# Designing an antibody Fv against a Corynebacterium DUF3263 domain-containing protein

Target sequence: MNNDWSDSHGNILSMLSADDLTLLEFEAHAPHAIGAKEEAIRATFGISPVRYYQRLNVIIDTPEAMKVNPTLVSRLRRRAGKID

Starting Fv, numbered sequentially along each chain: VH: QVQLVQSGAEVKKPGSSVKVSCKASGGLSSSDTIHWVRQAPGQGLEWMGIIVLLVGRTYYNQRFKGRVTITADESTSTAYMELSSLRSEDTAVYYCARFRILGTEGKLSDVWGQGTLVTVSS VL: DIVMTQTPLSLSVTPGQPASISCRSSQSLLNGLGENILHWYLQKPGQSPQLLIYEASNRASGVPDRFSGSGSGTDFTLKISRVEAEDVGVYYCMQDKDVVYTFGQGTKLEIK

Predicted starting complex, target first:
């Protein structure tokens, strides 16, 4: 169970915007082919793939992202050398 | 704080290759993107390429894509740029620059290397 | 490629007077998140570039408040409210909207 709220709890766990959560959801279902993925990033978010990855790096360090999709976030953190 | 220290100046013949190193004293991490930028004598800045450490993805300026290879070794905190098939117009100072986004607020932080002069002459 | 055009290319300013540098892009730098992905750099004589302003209007750490950036879309301005001797060098705008990243030609600032 997620204990996400209290006066300070609610403020702490509001680290991700709705756009950030959408970006995390996109990563979970993104096309495998890199060219298709990058086109989909531009089409979906109107941002560069580089900016997408920069945002993703910030997002996966948050406790909220780990609660939303622990399998994906753990994999991404391992690839990034944030955990073993 | 963090410094990027680049390898020393090089003199190269046309047709050869050069590999410039860029060591981050505070380490490299998945938070980092490493750009390579060059500056010919008396000229402006020209972007060459980038490596995104989170996913190991590289992007190259199309003008250099066939000749530029960018890599990073996180265990030694060192990024590399190799430029092949050198020509006299490749004479320039080559900079590495580390960019990082701090926090969900998105504050941009940059650190630049001191530059590496590569001279291409017969 | 997004072409970045700076004006003027050279600027000579009396100490204590304001300075203004324009940067125009061939395409809008406004992204889908409502951000203008345009940065300003200063390269002082003999030094590497250093970030002054990121995303059009945000000052980088340690940058004096006499530096300000403004603009949106395709037209951007860097202003120095009161030029000091330490401000000499070449100013570059750079678009970070998408690869291939590009710089303006640079504006050399000198003290008159």

All structures and binding changes here are computed predictions, not laboratory measurements.

## Heavy-chain leucine 54 to phenylalanine, light-chain leucine 33 to tyrosine

Leu54 rests against target Tyr53, Leu56 and Asn57, and Leu33 against target Asp19 and Ile47. Do these replacements cost us any binding?

Result: No, predicted binding improves, and this becomes the current lead. Both rings keep the old contacts, while Phe54 adds target Ile60 and Ala80 and Tyr33 adds target Phe45. Together they probably cover more nonpolar surface.

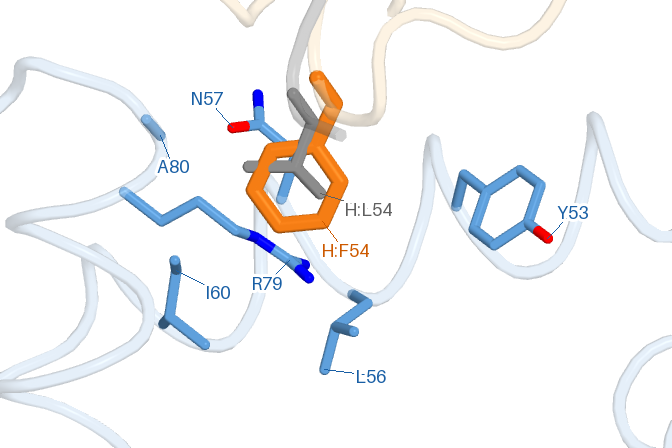
Heavy-chain leucine 54 (gray) to phenylalanine (orange), with target Tyr53, Ile60 and Ala80 (blue). These views use one predicted model apiece and draw its polar contacts as dashes; the text goes by what most predictions agree on, which may be fewer bonds.

## Heavy-chain arginine 57 to glutamine, light-chain glycine 32 to leucine

Arg57 touches target Ile34 and forms a salt bridge with target Glu38. Gly32 shares a backbone-to-backbone hydrogen bond with target Gly46. Is this design a gain, a loss or neutral?

Result: A large predicted loss. Gln57 only grazes its neighbors, and Leu32 meets target Phe45 and Gly46 without the backbone bond. Either missing polar link could be responsible.

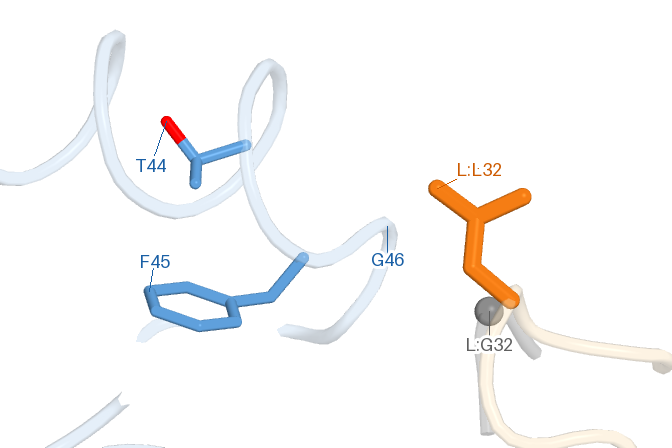
Light-chain glycine 32 to leucine, with target Phe45 and Gly46.

## Heavy-chain isoleucine 101 to leucine and threonine 104 to proline

In CDR-H3, both residues contact target Val58, and Ile101 also meets target Gln54. Keep or toss?

Result: Toss; predicted binding worsens sharply. No reliable bound arrangement emerges, so contacts cannot explain it. Proline restricts the backbone and may distort the loop.

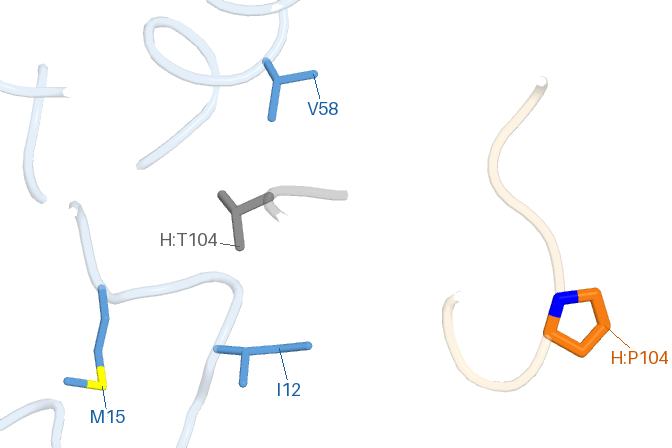
Heavy-chain threonine 104 to proline, overlaid on the earlier pose, with target Met15 and Val58.

## Heavy-chain glycine 106 to phenylalanine, light-chain valine 99 to threonine

Gly106 in CDR-H3 has no consistent partner, while Val99 in CDR-L3 lies against target Pro49. How does this design compare with the current lead?

Result: It is predicted to bind better and takes the lead. Phe106 reaches target Arg55 and Val58, and Thr99 keeps the proline contact. The added packing plausibly outweighs heavy-chain Thr33 losing touch with target Gln54.

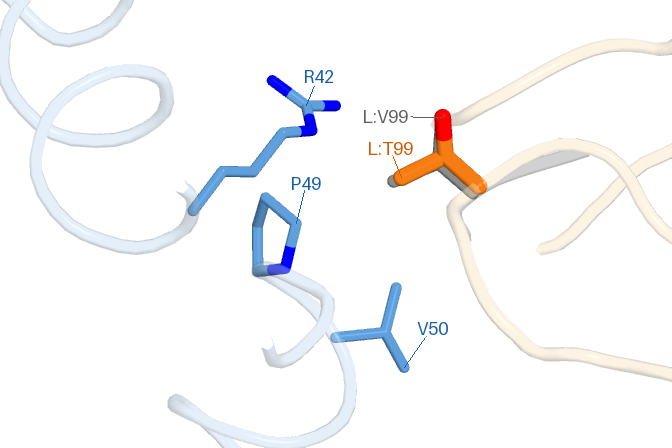
Light-chain valine 99 to threonine, with target Arg42 and Pro49.

## Heavy-chain threonine 104 to proline, light-chain lysine 97 to arginine

Thr104 now only brushes target Val58 and Thr62, as Lys97 does target Ser48. Do these replacements make the binder stickier?

Result: No, it is predicted to be far less sticky, and its placement on the target is uncertain. Both designs containing Pro104 behave this way, which casts suspicion on proline, though neither tests it alone.

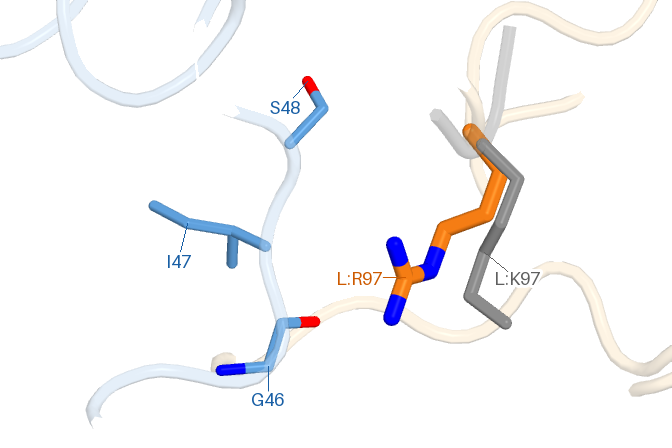
Light-chain lysine 97 to arginine, overlaid on the earlier pose, with target Gly46 and Ser48.

## Light-chain isoleucine 37 to leucine, lysine 97 to arginine and valine 100 to histidine

Ile37 leans on target Arg51, Lys97 skims target Ser48, and Val100 has no regular partner. Good idea or bad idea?

Result: Good idea; predicted affinity rises, and all three carry forward. Arg97 hydrogen-bonds to the backbone of target Gly46, a possible source of the gain. Leu37 has looser contact than its predecessor, and His100 gains none.

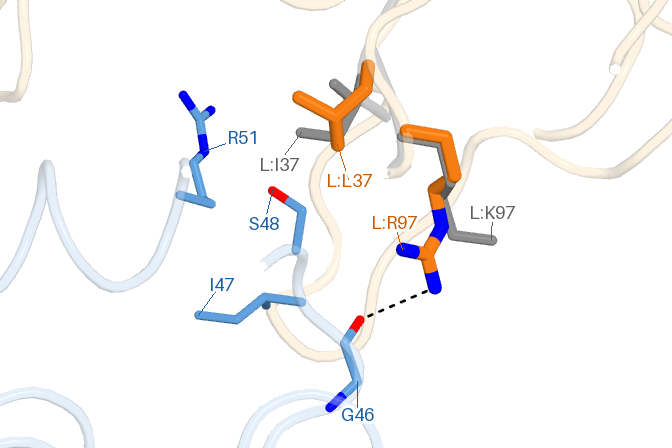
Light-chain lysine 97 to arginine and isoleucine 37 to leucine, with target Gly46 and Arg51.

## Heavy-chain serine 31 to lysine, light-chain glycine 32 to valine

Ser31 grazes target Asn57, and Gly32 bonds to the backbone of target Gly46. Is there a cost in binding?

Result: Yes, predicted binding falls, despite a salt bridge from Lys31 to target Asp61. Val32 still touches target Gly46, but the hydrogen bonds from light-chain positions 32 and 97 disappear. As with leucine, a side chain here seems to obstruct close backbone pairing.

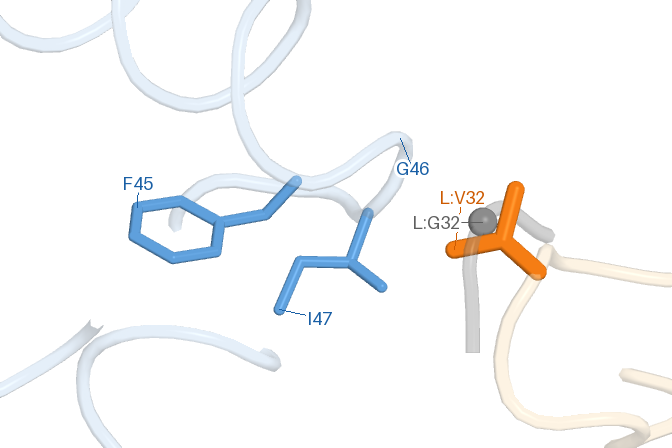
Light-chain glycine 32 to valine, with target Phe45, Gly46 and Ile47.

## Heavy-chain serine 30 to phenylalanine and phenylalanine 54 to threonine, light-chain asparagine 31 to leucine

Ser30 hydrogen-bonds to target Asn57 and Lys82, Phe54 covers the patch around target Tyr53, and Asn31 meets target Ile47. Gain, loss or neutral?

Result: A large computed loss. Phe30 trades hydrogen bonds for packing, Thr54 holds only target Asn57, and Leu31 merely brushes target Gly46. Uncovering the nonpolar patch probably contributes, alongside the lost bonds.

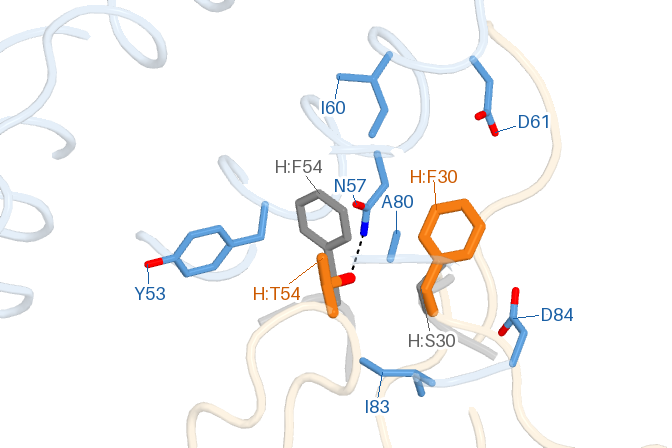
Heavy-chain serine 30 to phenylalanine and phenylalanine 54 to threonine, with target Tyr53, Asn57 and Ala80.

## Heavy-chain serine 30 to threonine, light-chain aspartate 98 to glutamine

Ser30 bonds to target Asn57 and Lys82, while Asp98 pairs its charge with target Arg42. Should we keep this design or toss it?

Result: Toss it; modelled binding worsens. Thr30 retains both partners, but Gln98 makes no lasting contact, so the missing salt bridge is the likelier cause.

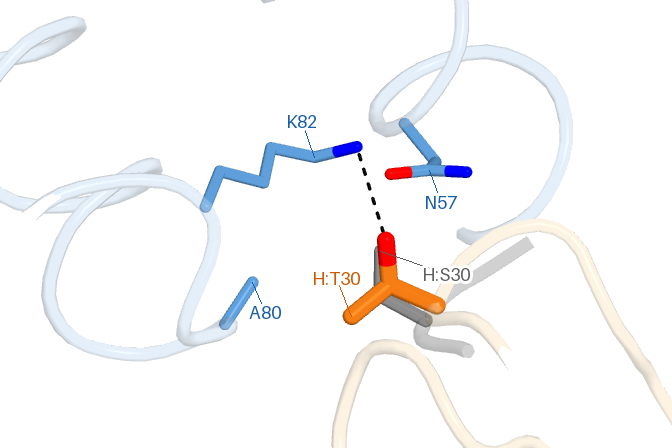
Heavy-chain serine 30 to threonine, with target Asn57, Ala80 and Lys82.

## Heavy-chain arginine 57 to serine and isoleucine 101 to tyrosine

Arg57 engages target Ile34 and Glu38, and Ile101 sits against target Gln54. How does this measure up to the current lead?

Result: It is expected to underperform. Tyr101 adds a hydrogen bond to target Arg51, but short, neutral Ser57 cannot form the salt bridge. Both designs lacking Arg57 fall behind, suggesting that its charge and reach matter.

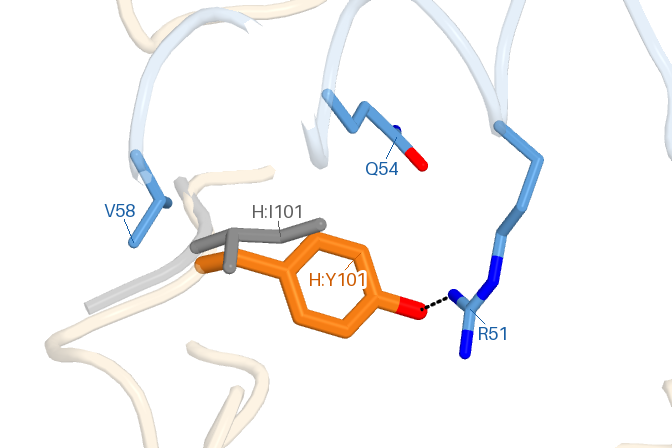
Heavy-chain isoleucine 101 to tyrosine, with target Arg51 and Gln54.

## Heavy-chain serine 31 to isoleucine, phenylalanine 54 to leucine and phenylalanine 106 to glycine

Ser31 skims target Asn57, Phe54 spans the target's Tyr53 patch, and Phe106 covers target Arg55 and Val58. Is this design stickier?

Result: No, it is modelled as less sticky. Leu54 reaches only target Leu56 and Asn57, while Ile31 and Gly106 lack stable contacts. Reduced packing is a likely reason, although heavy-chain Ser30 also loses its hydrogen bonds.

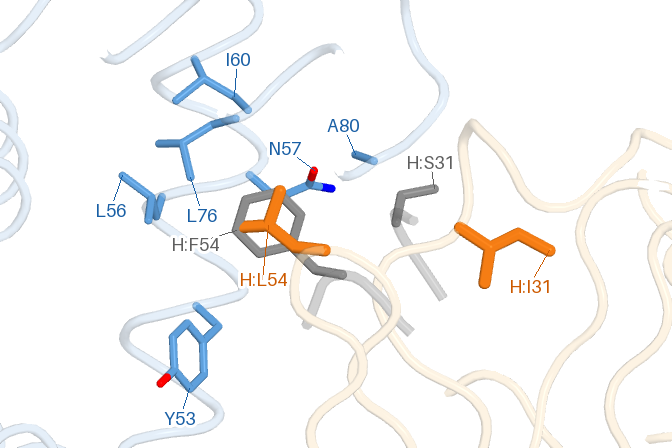
Heavy-chain phenylalanine 54 to leucine and serine 31 to isoleucine, with target Tyr53, Leu56 and Asn57.

## Heavy-chain glycine 103 to asparagine and phenylalanine 106 to tryptophan

Gly103 lightly touches target Val58, and Phe106 rests on target Arg55 and Val58. A good or a bad idea?

Result: Neither, really. Predicted binding holds about steady, and the current lead stays. Asn103 remains peripheral, while Trp106 adds target Gln54. Phenylalanine may already supply most of the useful packing.

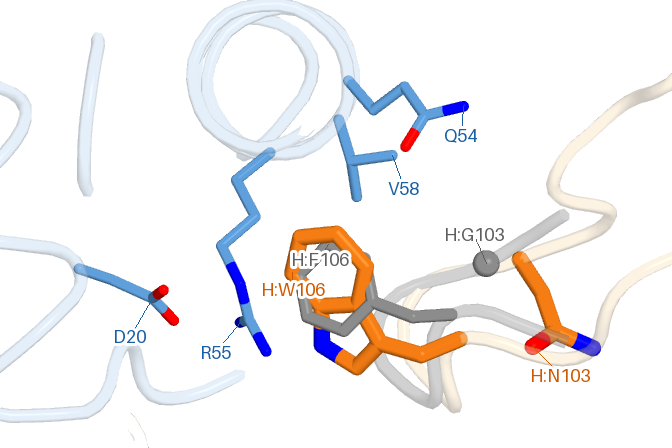
Heavy-chain phenylalanine 106 to tryptophan and glycine 103 to asparagine, with target Gln54, Arg55 and Val58.

## Heavy-chain phenylalanine 106 to arginine, light-chain glutamate 35 to aspartate and leucine 37 to isoleucine

Phe106 covers target Arg55 and Val58, Glu35 forms salt bridges with target Arg51 and Arg55, and Leu37 grazes target Arg51. Do these replacements cost us anything?

Result: Yes, much predicted binding is lost. Arg106 pairs with target Asp20 but puts positive charge beside target Arg55. The shorter Asp35 loses both bridges, Ile37 disengages, and light-chain Asp98 releases target Arg42. Repulsion and broken charge pairs may both contribute.

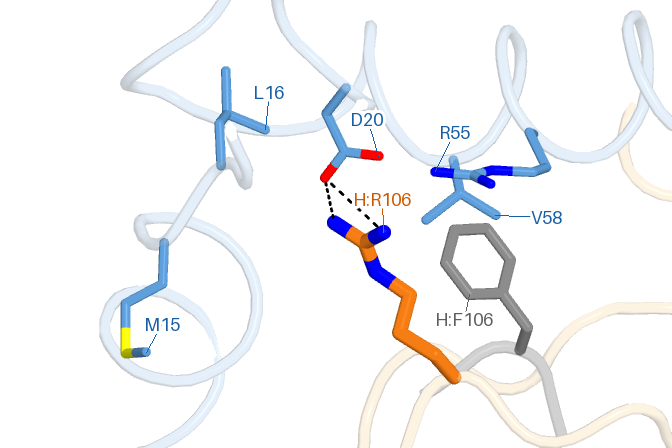
Heavy-chain phenylalanine 106 to arginine, with target Asp20, Arg55 and Val58.

## Heavy-chain serine 30 to threonine and tyrosine 59 to leucine

Ser30 bonds to target Asn57 and Lys82. Tyr59 hydrogen-bonds to target Glu38 and lies against target Val50. Would you label this a gain, a loss or neutral?

Result: A predicted loss. Thr30 keeps its partners, while Leu59 retains only target Val50. Losing tyrosine's hydroxyl is a plausible cause, though Thr30 has now appeared in two poorer designs and cannot be cleared.

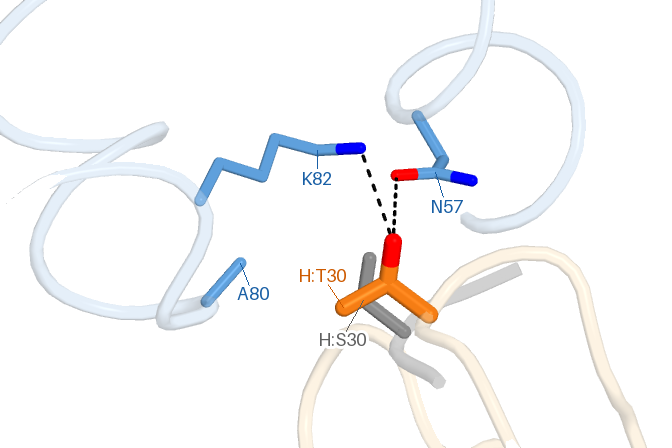
Heavy-chain serine 30 to threonine, with target Asn57, Ala80 and Lys82.

## Heavy-chain phenylalanine 54 to histidine, light-chain tyrosine 101 to phenylalanine

Phe54 contacts target Tyr53, Leu56, Asn57, Ile60 and Ala80, whereas Tyr101 just brushes target Val50. Keep or toss?

Result: Toss; computed binding weakens. His54 bonds to the backbone of target Tyr53 but loses target Ile60, and Phe101 has no regular partner. A smaller, more polar ring probably suits the largely nonpolar patch less well.

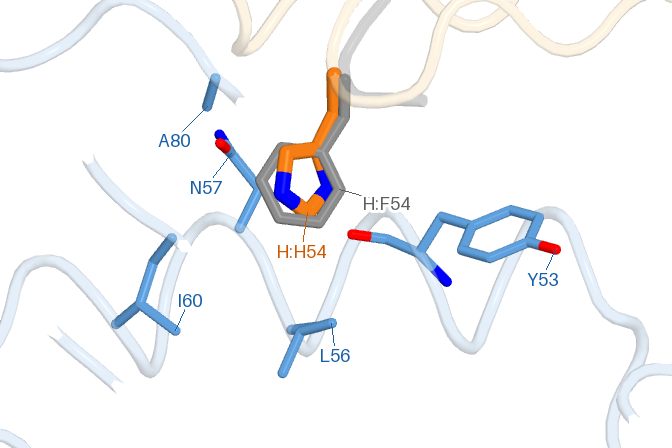
Heavy-chain phenylalanine 54 to histidine, with target Tyr53, Leu56 and Ile60.

## Light-chain glutamate 35 to tryptophan and threonine 99 to aspartate

Glu35 bridges target Arg51 and Arg55. Thr99 hydrogen-bonds to target Arg42 and touches target Pro49. How does this fare against the current lead?

Result: It is predicted to fall far behind. Trp35 lies against target Arg55 but offers no countercharge. New salt bridges, from Asp99 to target Arg42 and from light-chain Asp96 to target Arg51, apparently cannot compensate.

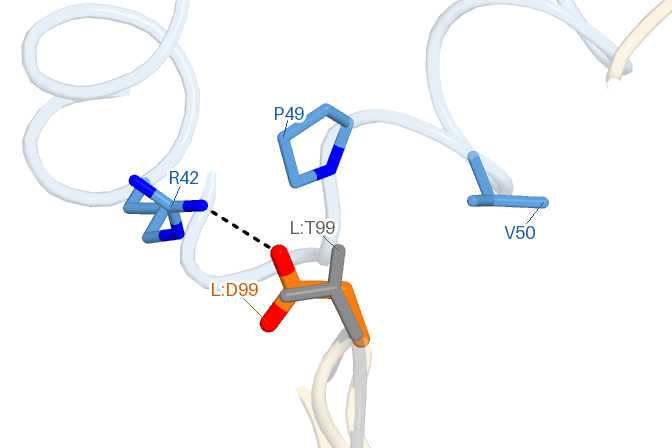
Light-chain threonine 99 to aspartate, with target Arg42 and Pro49.

## Light-chain glutamate 35 to asparagine and arginine 97 to alanine

Glu35 pairs with target Arg51 and Arg55, and Arg97 bonds to the backbone of target Gly46. Does the binder get stickier?

Result: No, it is expected to be less sticky. Asn35 only grazes target Arg55, and Ala97 target Ser48. Both probably lack the reach and charge to preserve the old links.

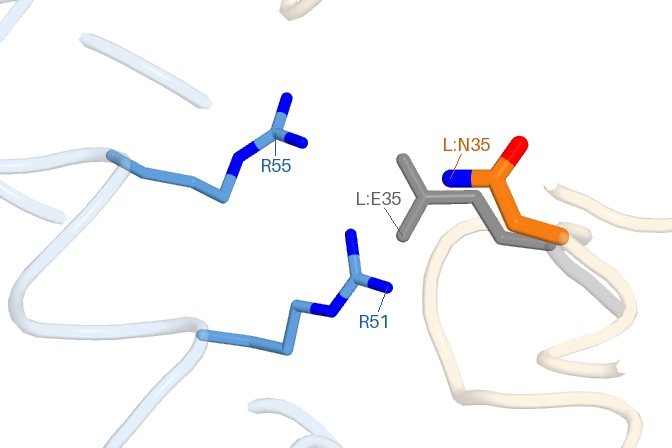
Light-chain glutamate 35 to asparagine, with target Arg51 and Arg55.

## Heavy-chain serine 31 to threonine, light-chain glutamate 55 to glutamine

Ser31 skims target Asn57, while Glu55 in CDR-L2 forms a salt bridge with target Arg51. Good idea or bad?

Result: Bad idea; predicted binding drops. Thr31 settles against target Asn57, but heavy-chain Ser30 loses its bond there. Gln55 gives up the salt bridge, suggesting that similar shape cannot substitute for charge.

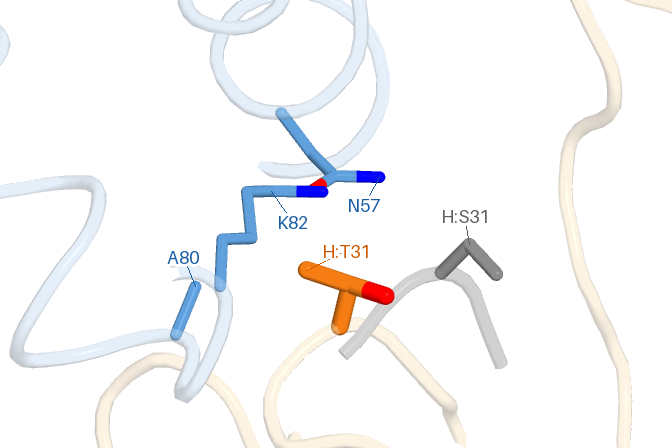
Heavy-chain serine 31 to threonine, with target Asn57, Ala80 and Lys82.

## The best design and what the target favors

The best design carries heavy-chain Phe54 and Phe106 with light-chain Tyr33, Leu37, Arg97, Thr99 and His100. It is predicted to bind far better than the starting Fv, with a confidently modelled interface.

Final sequence: VH: QVQLVQSGAEVKKPGSSVKVSCKASGGLSSSDTIHWVRQAPGQGLEWMGIIVLFVGRTYYNQRFKGRVTITADESTSTAYMELSSLRSEDTAVYYCARFRILGTEFKLSDVWGQGTLVTVSS VL: DIVMTQTPLSLSVTPGQPASISCRSSQSLLNGYGENLLHWYLQKPGQSPQLLIYEASNRASGVPDRFSGSGSGTDFTLKISRVEAEDVGVYYCMQDRDTHYTFGQGTKLEIK

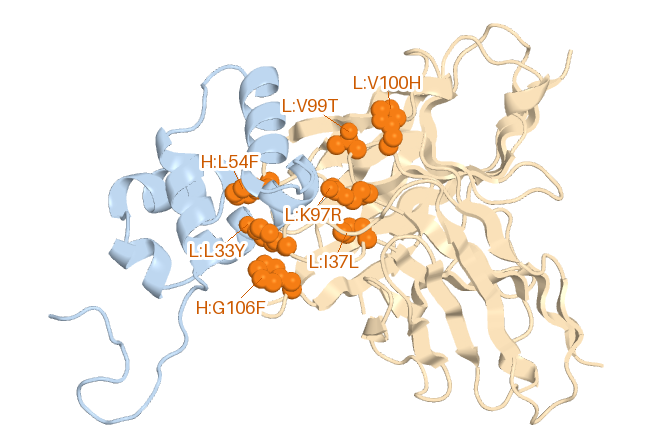
The final complex, with the target pale blue, the binder pale orange and changed side chains as orange spheres.

Because replacements are always combined, their individual roles remain inferences. The predictions favor aromatic packing: heavy-chain Phe54 on the patch around target Tyr53 and Ile60, phenylalanine or tryptophan at heavy-chain 106 over target Arg55 and Val58, and light-chain Tyr33 beside target Phe45.

They also favor matched charges. Light-chain Glu35 faces target Arg51 and Arg55, light-chain Glu55 faces target Arg51, light-chain Asp98 faces target Arg42, and heavy-chain Arg57 faces target Glu38. Hydrogen bonds complete the fit, from heavy-chain Ser30 and Tyr59 and from light-chain Gly32 and Arg97.

The predictions argue against proline at heavy-chain 104, smaller or more polar residues at heavy-chain 54, positive charge at heavy-chain 106, added bulk at light-chain 32, and shortening or neutralizing the side chains that form salt bridges.